Side-chain substitutions in a minibinder against a SnoaL-like protein

The target is a SnoaL-like domain-containing protein. The site considered here spans helices and loops, with a largely polar helical face lying beside a threonine-rich loop and a more hydrophobic patch. Every structure and every effect on binding described below comes from computational prediction, and none has been measured.

Target sequence: MTDTQVSAQQSVAERAIAEHIRLVSSGQIDEWIDLFAPDAVLEFPFAPTGVPGAVQGRDALIAHMNNFPKTFDVKFVDLVFHQSTEPTKAIAEFRSTGRAVTTGKPYEQTCISVVYTDAAGRITRYVDYWNPLVAIEALTPGTDGAGADQVAFGS

Starting minibinder, 87 residues: NDDDDDDDALRRAIAEFVMRLYWIAQQLSEIKEASGDDDDDDEEYFEIFMEMVEELLDENDGIKDPEIRKELRSYAIKIFKIYFEPD

Structure prediction before any mutation:
Amino acid sequence: MTDTQVSAQQSVAERAIAEHIRLVSSGQIDEWIDLFAPDAVLEFPFAPTGVPGAVQGRDALIAHMNNFPKTFDVKFVDLVFHQSTEPTKAIAEFRSTGRAVTTGKPYEQTCISVVYTDAAGRITRYVDYWNPLVAIEALTPGTDGAGADQVAFGS
Amino acid sequence: NDDDDDDDALRRAIAEFVMRLYWIAQQLSEIKEASGDDDDDDEEYFEIFMEMVEELLDENDGIKDPEIRKELRSYAIKIFKIYFEPD
């Protein structure tokens, strides 16, 4: 195994996204929080009604990441960076493969992240765009992801 | 086309209800962890959770069918368990 996924030519913000994806995908939650500045904010602009649009600060971020793998068993793949003029800002696309834990339904998410860091490369603001219809379908019981127009119930 | 509108409203109400249940269960799990409570207290958290489930069902004008409400209560229990049961 090499460290070629993180190169010396990447900006500090690009390395932060790459490390975020690596640590979440490998289940290394204890190291994940060290990517963030103490007052960092993680924002969810497309969060559906009933879900908060942001979490902020070290304790809230730890709680979020402790809950994420209980909710979704996924890996993030196909990371692509879009070049930015500033080393402390990065824009990336990636997707998930895996499933929602409660339903066993696929969670095939498409993501865009816009990430800001301080000069040391700690994340200060992470804007996490994901498709709420994909999340709702995966987390709502019923058909195994046949479409958003189906409604499923627990038993 | 009134039937199509009713079905869409029901789907949205159920989706909102389910997503709020995930959030609530996560918040209760975080409170337990932060307070240092042990697993012996989980039944108290479960009672609180199910009271909130009933409040959400009562607030929700779009989910009135008793069979749907029964199934949602069963699913709520599954949601609670993924945050409160150890791996």

The binder engages the site through its first and third helices. Binder residues I14, A15, M19 and L72 cover the hydrophobic patch around target I136, L139 and F153. Binder Y22 and Y75 reach the loop carrying target T102, while binder Q26, E30 and Y83 face the target helix that includes A63, N67 and T71. Each variant is made from, and compared with, the best design so far, called the baseline. All substitutions are in the binder.

The variant I14M/Q26L/E30L alters the first helix, where I14 rests on target V151 and F153, and Q26 and E30 hydrogen-bond to target T71 and N67, respectively. It is strongly disfavored by the calculation. L30 still meets target A63, but M14 and L26 only graze the surface. Losing hydrogen bonds without gaining nonpolar packing is a plausible cause.

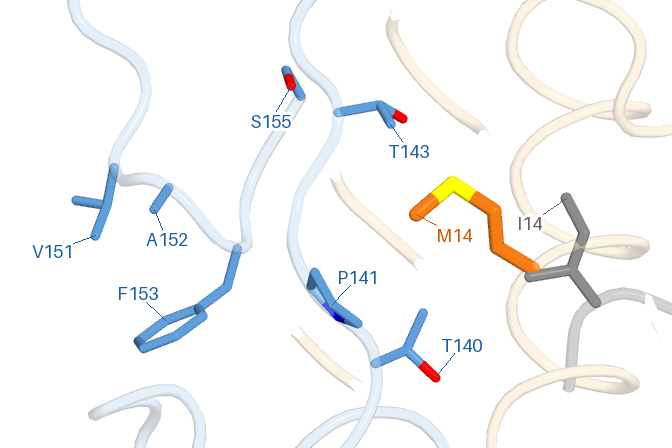
I14M is shown near target T140, V151 and F153, with the old side chain gray, the new one orange and target residues blue. Throughout, dashed lines are the polar contacts of just the one model drawn; some don't hold up in repeat predictions, and the text doesn't count them.

In Y22H/E30D/Y75L, the acid facing target N67 is shortened and two tyrosines are replaced. Y22 hydrogen-bonds to target T102, while Y75 lies against target T102, T103 and P141 and bonds to the backbone of L139. The predicted loss is large, and the binder cannot be placed reliably. Leucine may be a poor replacement for the flat ring at 75, although its effect is not isolated.

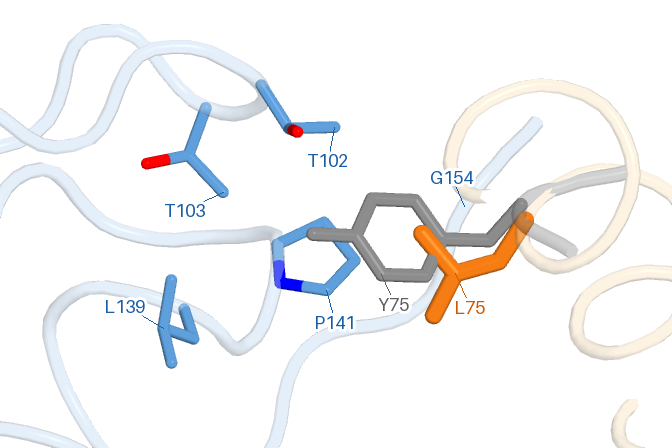
Y75L is shown by target T102, T103 and P141, with the variant laid onto the baseline pose.

E16P/Y75F/Y83I changes E16, which touches target T49, removes the hydroxyl of Y75, and replaces Y83, which contacts target N67 and K70 and hydrogen-bonds to T71. This variant ranks worse. P16 and F75 preserve the earlier packing, and F75 adds target F153, but I83 makes only a backbone hydrogen bond to target K70. The missing ring at 83, the lost tyrosine hydrogen bonds or proline strain in the helix could each contribute.

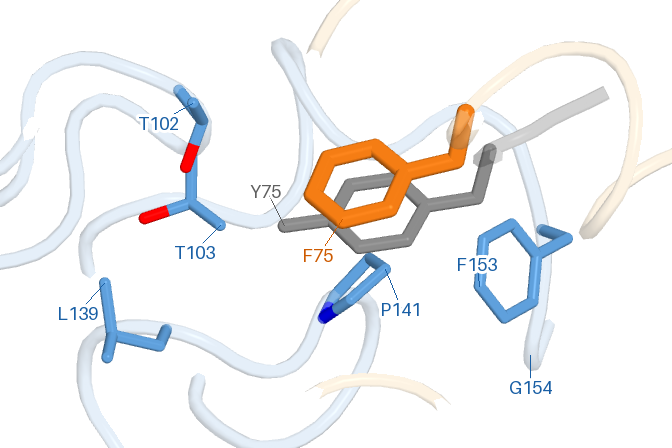
Y75F is shown among target T102, T103, P141 and F153.

R11L/E33D/Y75D pairs another replacement of Y75 with changes at R11, which has no stable partner, and E33, which brushes target N66. A much weaker binder is expected, and no dependable pose emerges. A short carboxylate probably cannot cover the threonine and proline surface as a ring does, and it is costly to shield from water.

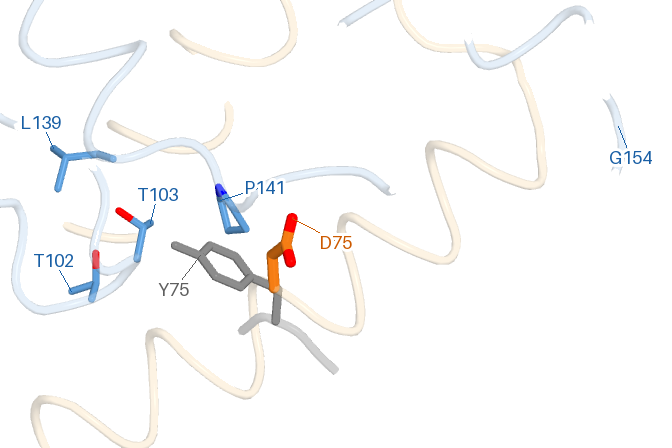
Y75D is shown beside target T102, T103, L139 and P141.

R11H/E71D/Y83D replaces the free R11, the E71 that lies on target F153, and the Y83 ring beside target K70. The ranking is essentially unchanged, so the starting design remains the baseline. In a shifted pose, H11 hydrogen-bonds to target E137 and D83 to target N67, while binder M19 loses some packing. The new polar contacts may offset what is lost.

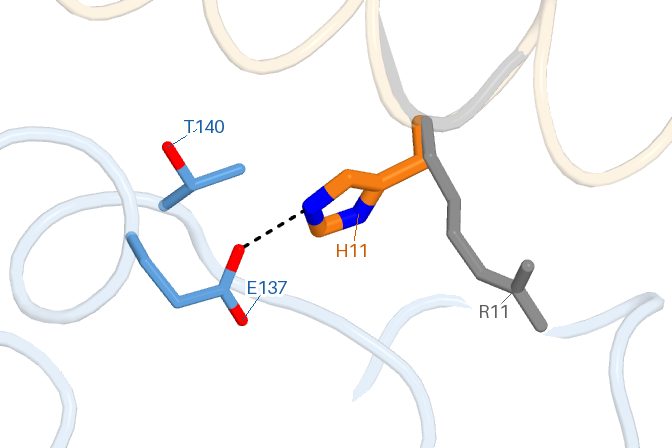
R11H is shown with target E137 and T140, the old binder laid onto the new pose.

W23L/Q26M/A34F acts on W23, which sits against target P52, on Q26, which bonds to target T71, and on the unengaged A34. The calculation favors it, and it becomes the baseline. M26 lies along target N67 without the hydrogen bond, while L23 lightly touches target G50 and P52, and F34 just reaches target D59. These sparser contacts do not explain the gain.

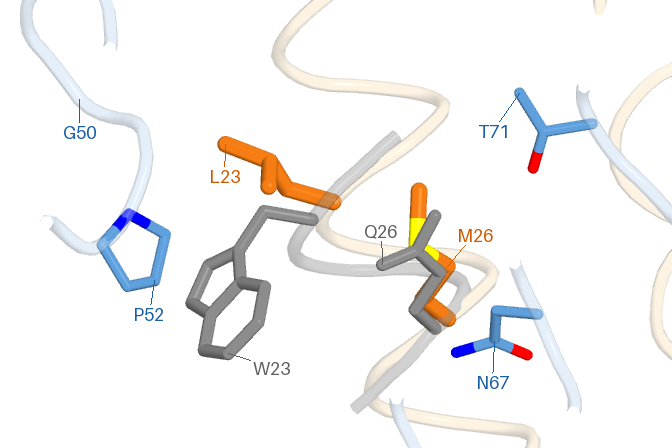
W23L and Q26M are shown with target G50, P52, N67 and T71.

On this baseline, R11L/F34R/E71T changes peripheral residues: R11 skims target D149 and V151, F34 skims target D59, and E71 now has no persistent contact. The result is a poorer predicted binder. L11 meets target T143, but neither R34 nor T71 engages the target. Arginine thus finds no salt bridge with D59, and even light aromatic contact there may be preferable.

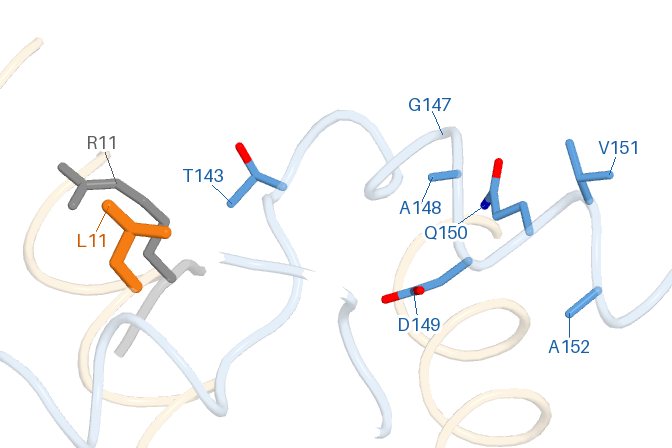
R11L is shown near target T143, D149 and V151.

R11V/R12I/Y22L exchanges two arginines that make little or no contact, along with Y22, which touches target T71 and L139 and bonds to T102. A loss is predicted. L22 retains only L139, and binder Y75 trades its hydrogen bond to the target L139 backbone for one to the T102 backbone. Position 22 may need a ring or polar group able to reach T102.

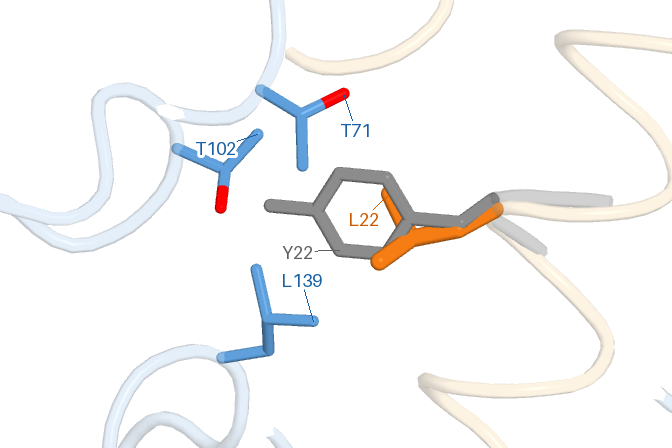
Y22L is shown with target T71, T102 and L139.

Y22H/E33L/I77A replaces the same tyrosine together with E33 and I77, neither of which holds a contact with the target. It ranks better and is carried forward. The pose shifts, setting H22 against target T102 and L33 against target A63. Binder R11 gains a salt bridge to target E137, and binder F34 and I82 reach target I62 and K70, respectively. Broader nonpolar coverage of the target helix may underlie the gain. Y22H, seen earlier with E30D/Y75L, is evidently acceptable in this setting.

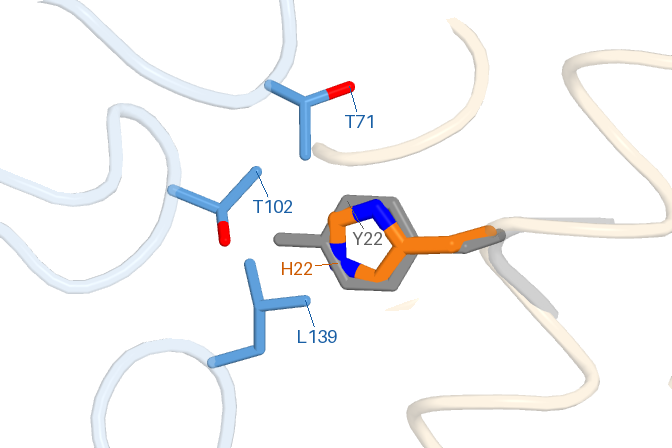
Y22H is shown with target T71, T102 and L139.

A15V/I82V/Y83F enlarges A15, which faces target T140, trims I82 beside target K70, V101 and T102, and removes the Y83 hydroxyl that bonds to target T71. The variant ranks far worse. V15 adds contact with target I136, and V82 and F83 keep their packing, although the T71 bond is gone. That loss could matter, as could a branched side chain at 15, which takes more room and suits a helix less well than alanine.

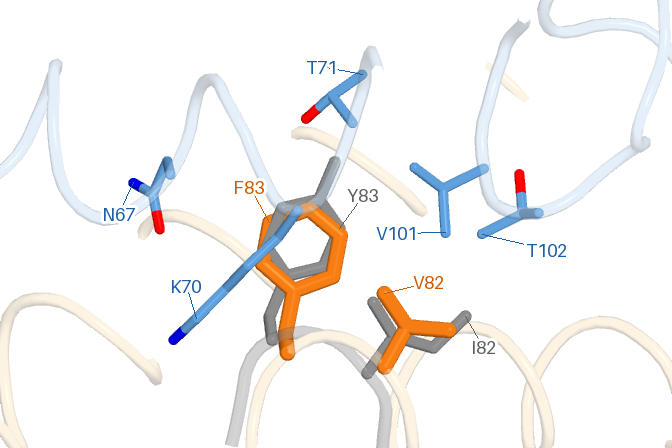
Y83F and I82V are shown against target N67, K70, T71, V101 and T102.

I14G/A15Y/Y83E removes the side chain resting on target P141, puts a large ring in place of the alanine at target T140, and swaps the tyrosine at target K70 for an acid. The calculation heavily disfavors it and gives no trustworthy placement. Glycine may loosen the helix and tyrosine may crowd the interface, but neither effect can be separated from that of Y83E.

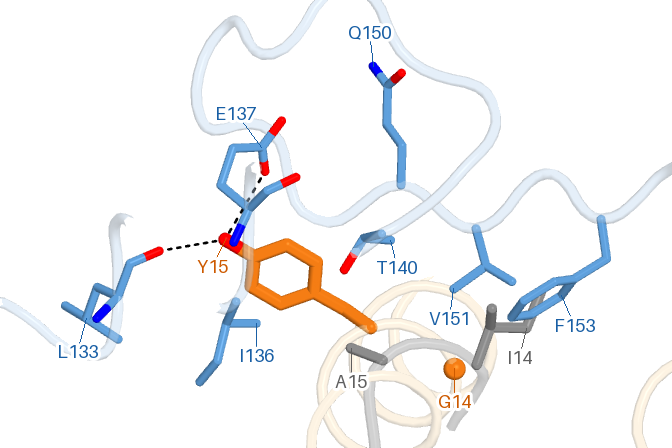
A15Y and I14G are shown near target I136, E137, T140 and F153.

In R11L/L23F/L33S, the original residues supply the salt bridge to target E137 and the packing on target V51 and A63, in that order. This is a much poorer predicted binder. F23 finds target P52 in a shifted pose, but L11 and S33 hold no contacts. Releasing both ends of the helix's binding face probably outweighs anything gained in the middle.

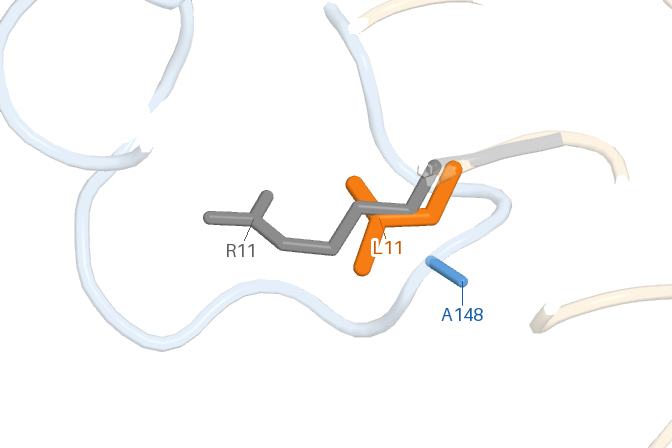
R11L is shown near target A148, with the old binder laid onto the new pose.

D8I/R12E/A15I changes two residues that do not engage the target, plus the alanine against target T140. Weaker binding is expected. Like valine, I15 reaches target I136, while binder Y75 and K78 lose packing on target T102. Since I8 and E12 remain free, bulk at 15 may be disturbing how the third helix sits, though altered charge could also contribute.

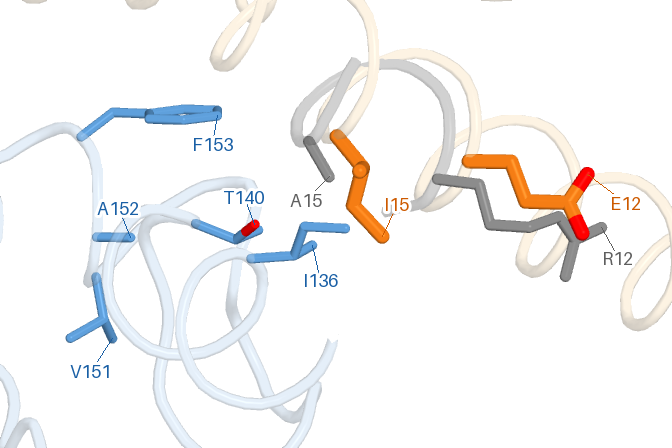
A15I and R12E are shown with target I136, T140 and F153.

V18A/I68D/Y75F shrinks V18, which touches target P141, puts an acid at the unengaged I68, and removes the hydroxyl from Y75, now hydrogen-bonded to target T102. A predicted gain makes this the new baseline. D68 lies against target F153 and hydrogen-bonds to the G154 backbone, F75 covers target T103 and P141, and A18 makes only glancing contact. Binder H22 now bonds to target T102, although binder R11 loses its salt bridge. The benefit may come from the added hold near F153, from easier seating around P141, or both.

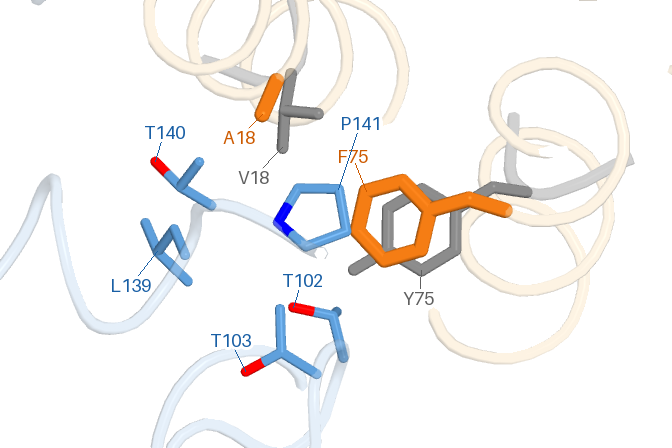
Y75F and V18A are shown among target T102, T103, L139, T140 and P141.

G62D/I82V/Y83F combines a change at a loop glycine that makes no target contact with the earlier pair of substitutions beside target K70 and T71. The calculation shows no clear preference, and the baseline stands. V82 keeps its neighbors, and F83 touches target T71 without a hydrogen bond. That bond appears dispensable here, which points toward A15V in the earlier large loss, although the two backgrounds differ.

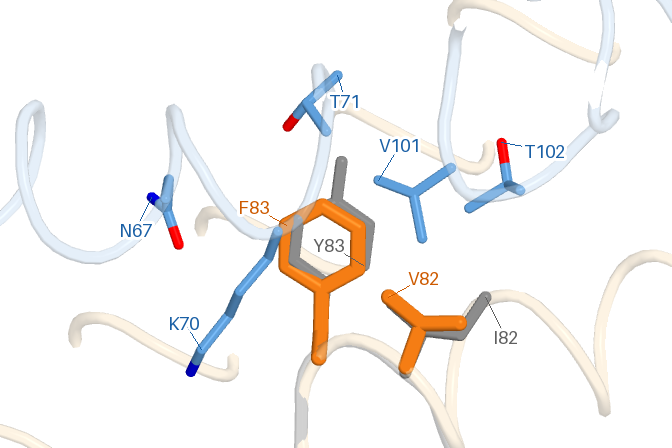
Y83F and I82V are shown beside target N67, K70, T71, V101 and T102.

M19R/F75E/Y83W introduces charges at M19, which covers target I136 and L139, and at F75, which covers target T103 and P141, and enlarges the ring beside target K70. It ranks far below the baseline. The binder adopts a different pose, with R19 disengaged, E75 grazing target F153 and W83 on target T102. The likely reason is that charged groups suit these largely nonpolar contacts poorly.

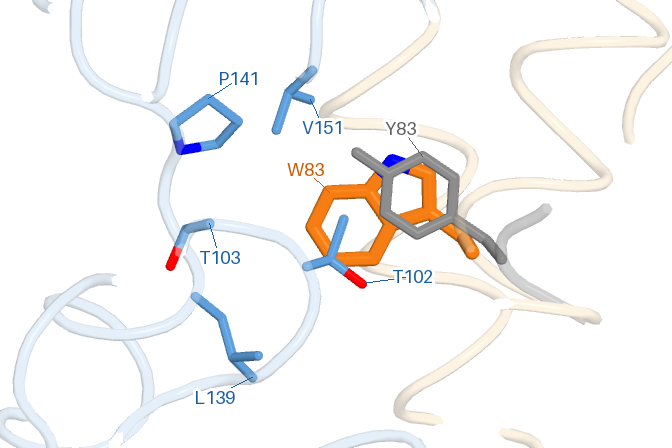
Y83W is shown near target T102, T103 and L139, with the old binder laid onto the new pose.

E30A/F34Y/E71L alters E30 on target A63, F34 on target D59 and A63, and E71 on target V151 and F153. A large loss is predicted, with no well-defined binding mode, so contacts cannot identify the cause. Notably, the earlier variants that replace E30 also rank far worse, though each carries other substitutions.

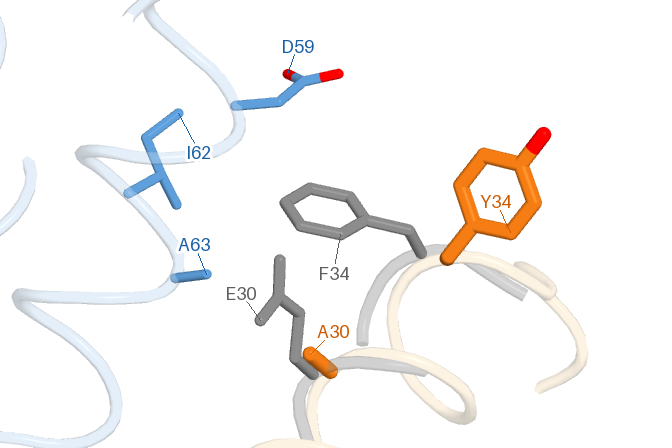
F34Y and E30A are shown by target D59, I62 and A63, with the variant laid onto the baseline pose.

F34L/F75R/K78E removes the rings lying on target A63 and P141 and reverses the charge of K78, which only brushes target T102. The variant is expected to be a far weaker binder, and its position on the target is uncertain. This fits a preference for an aromatic residue at 75, although the other substitutions may share responsibility.

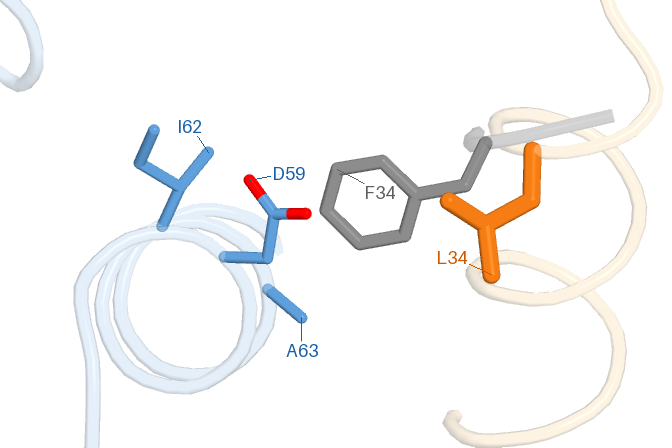
F34L is shown by target D59, I62 and A63, with the variant laid onto the baseline pose.

The best design overall combines W23L/Q26M/A34F, Y22H/E33L/I77A and V18A/I68D/Y75F. It ranks far better than the starting design, and its interface is predicted with confidence.

Final sequence: NDDDDDDDALRRAIAEFAMRLHLIAMQLSEIKLFSGDDDDDDEEYFEIFMEMVEELLDENDGIKDPEDRKELRSFAAKIFKIYFEPD

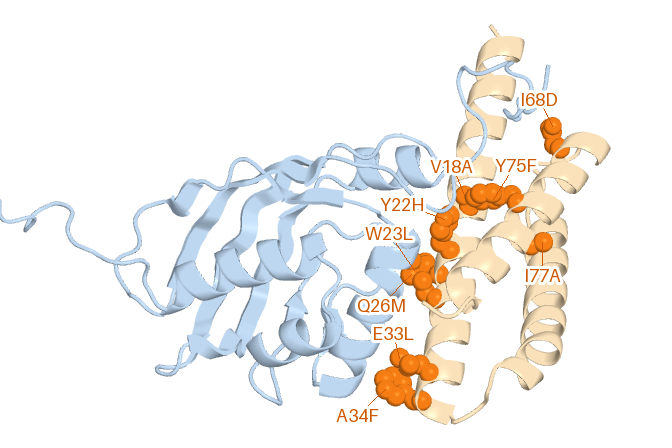
The final complex is shown with the target pale blue, the binder pale orange and the side chains that differ from the start as orange spheres.

For this target, the predictions favor a mostly nonpolar binding face with a few well-placed polar groups, though preferences at single positions are inferred from substitutions made in combination. On the hydrophobic patch, they favor binder I14 against target P141 and F153, a small A15 against target T140, and M19 over target I136 and L139. At the threonine loop, they favor an aromatic ring at binder position 75 and a polar ring such as histidine at 22 that can bond to target T102. Along the target helix from D59 to T71, binder M26, E30, L33, F34, I82 and Y83 carry the interface, with some latitude at 82 and 83. Binder D68, E71 and L72 gather around target F153, with the aspartate bonding to the neighboring backbone.

The predictions disfavor variants that enlarge A15, put an aliphatic or charged residue at 75, replace E30, or introduce arginine at 19 or leucine at 22. Individual hydrogen bonds and salt bridges appear exchangeable, so what the calculation seems to favor most is close packing spread across the target helix, the threonine loop and the hydrophobic patch together.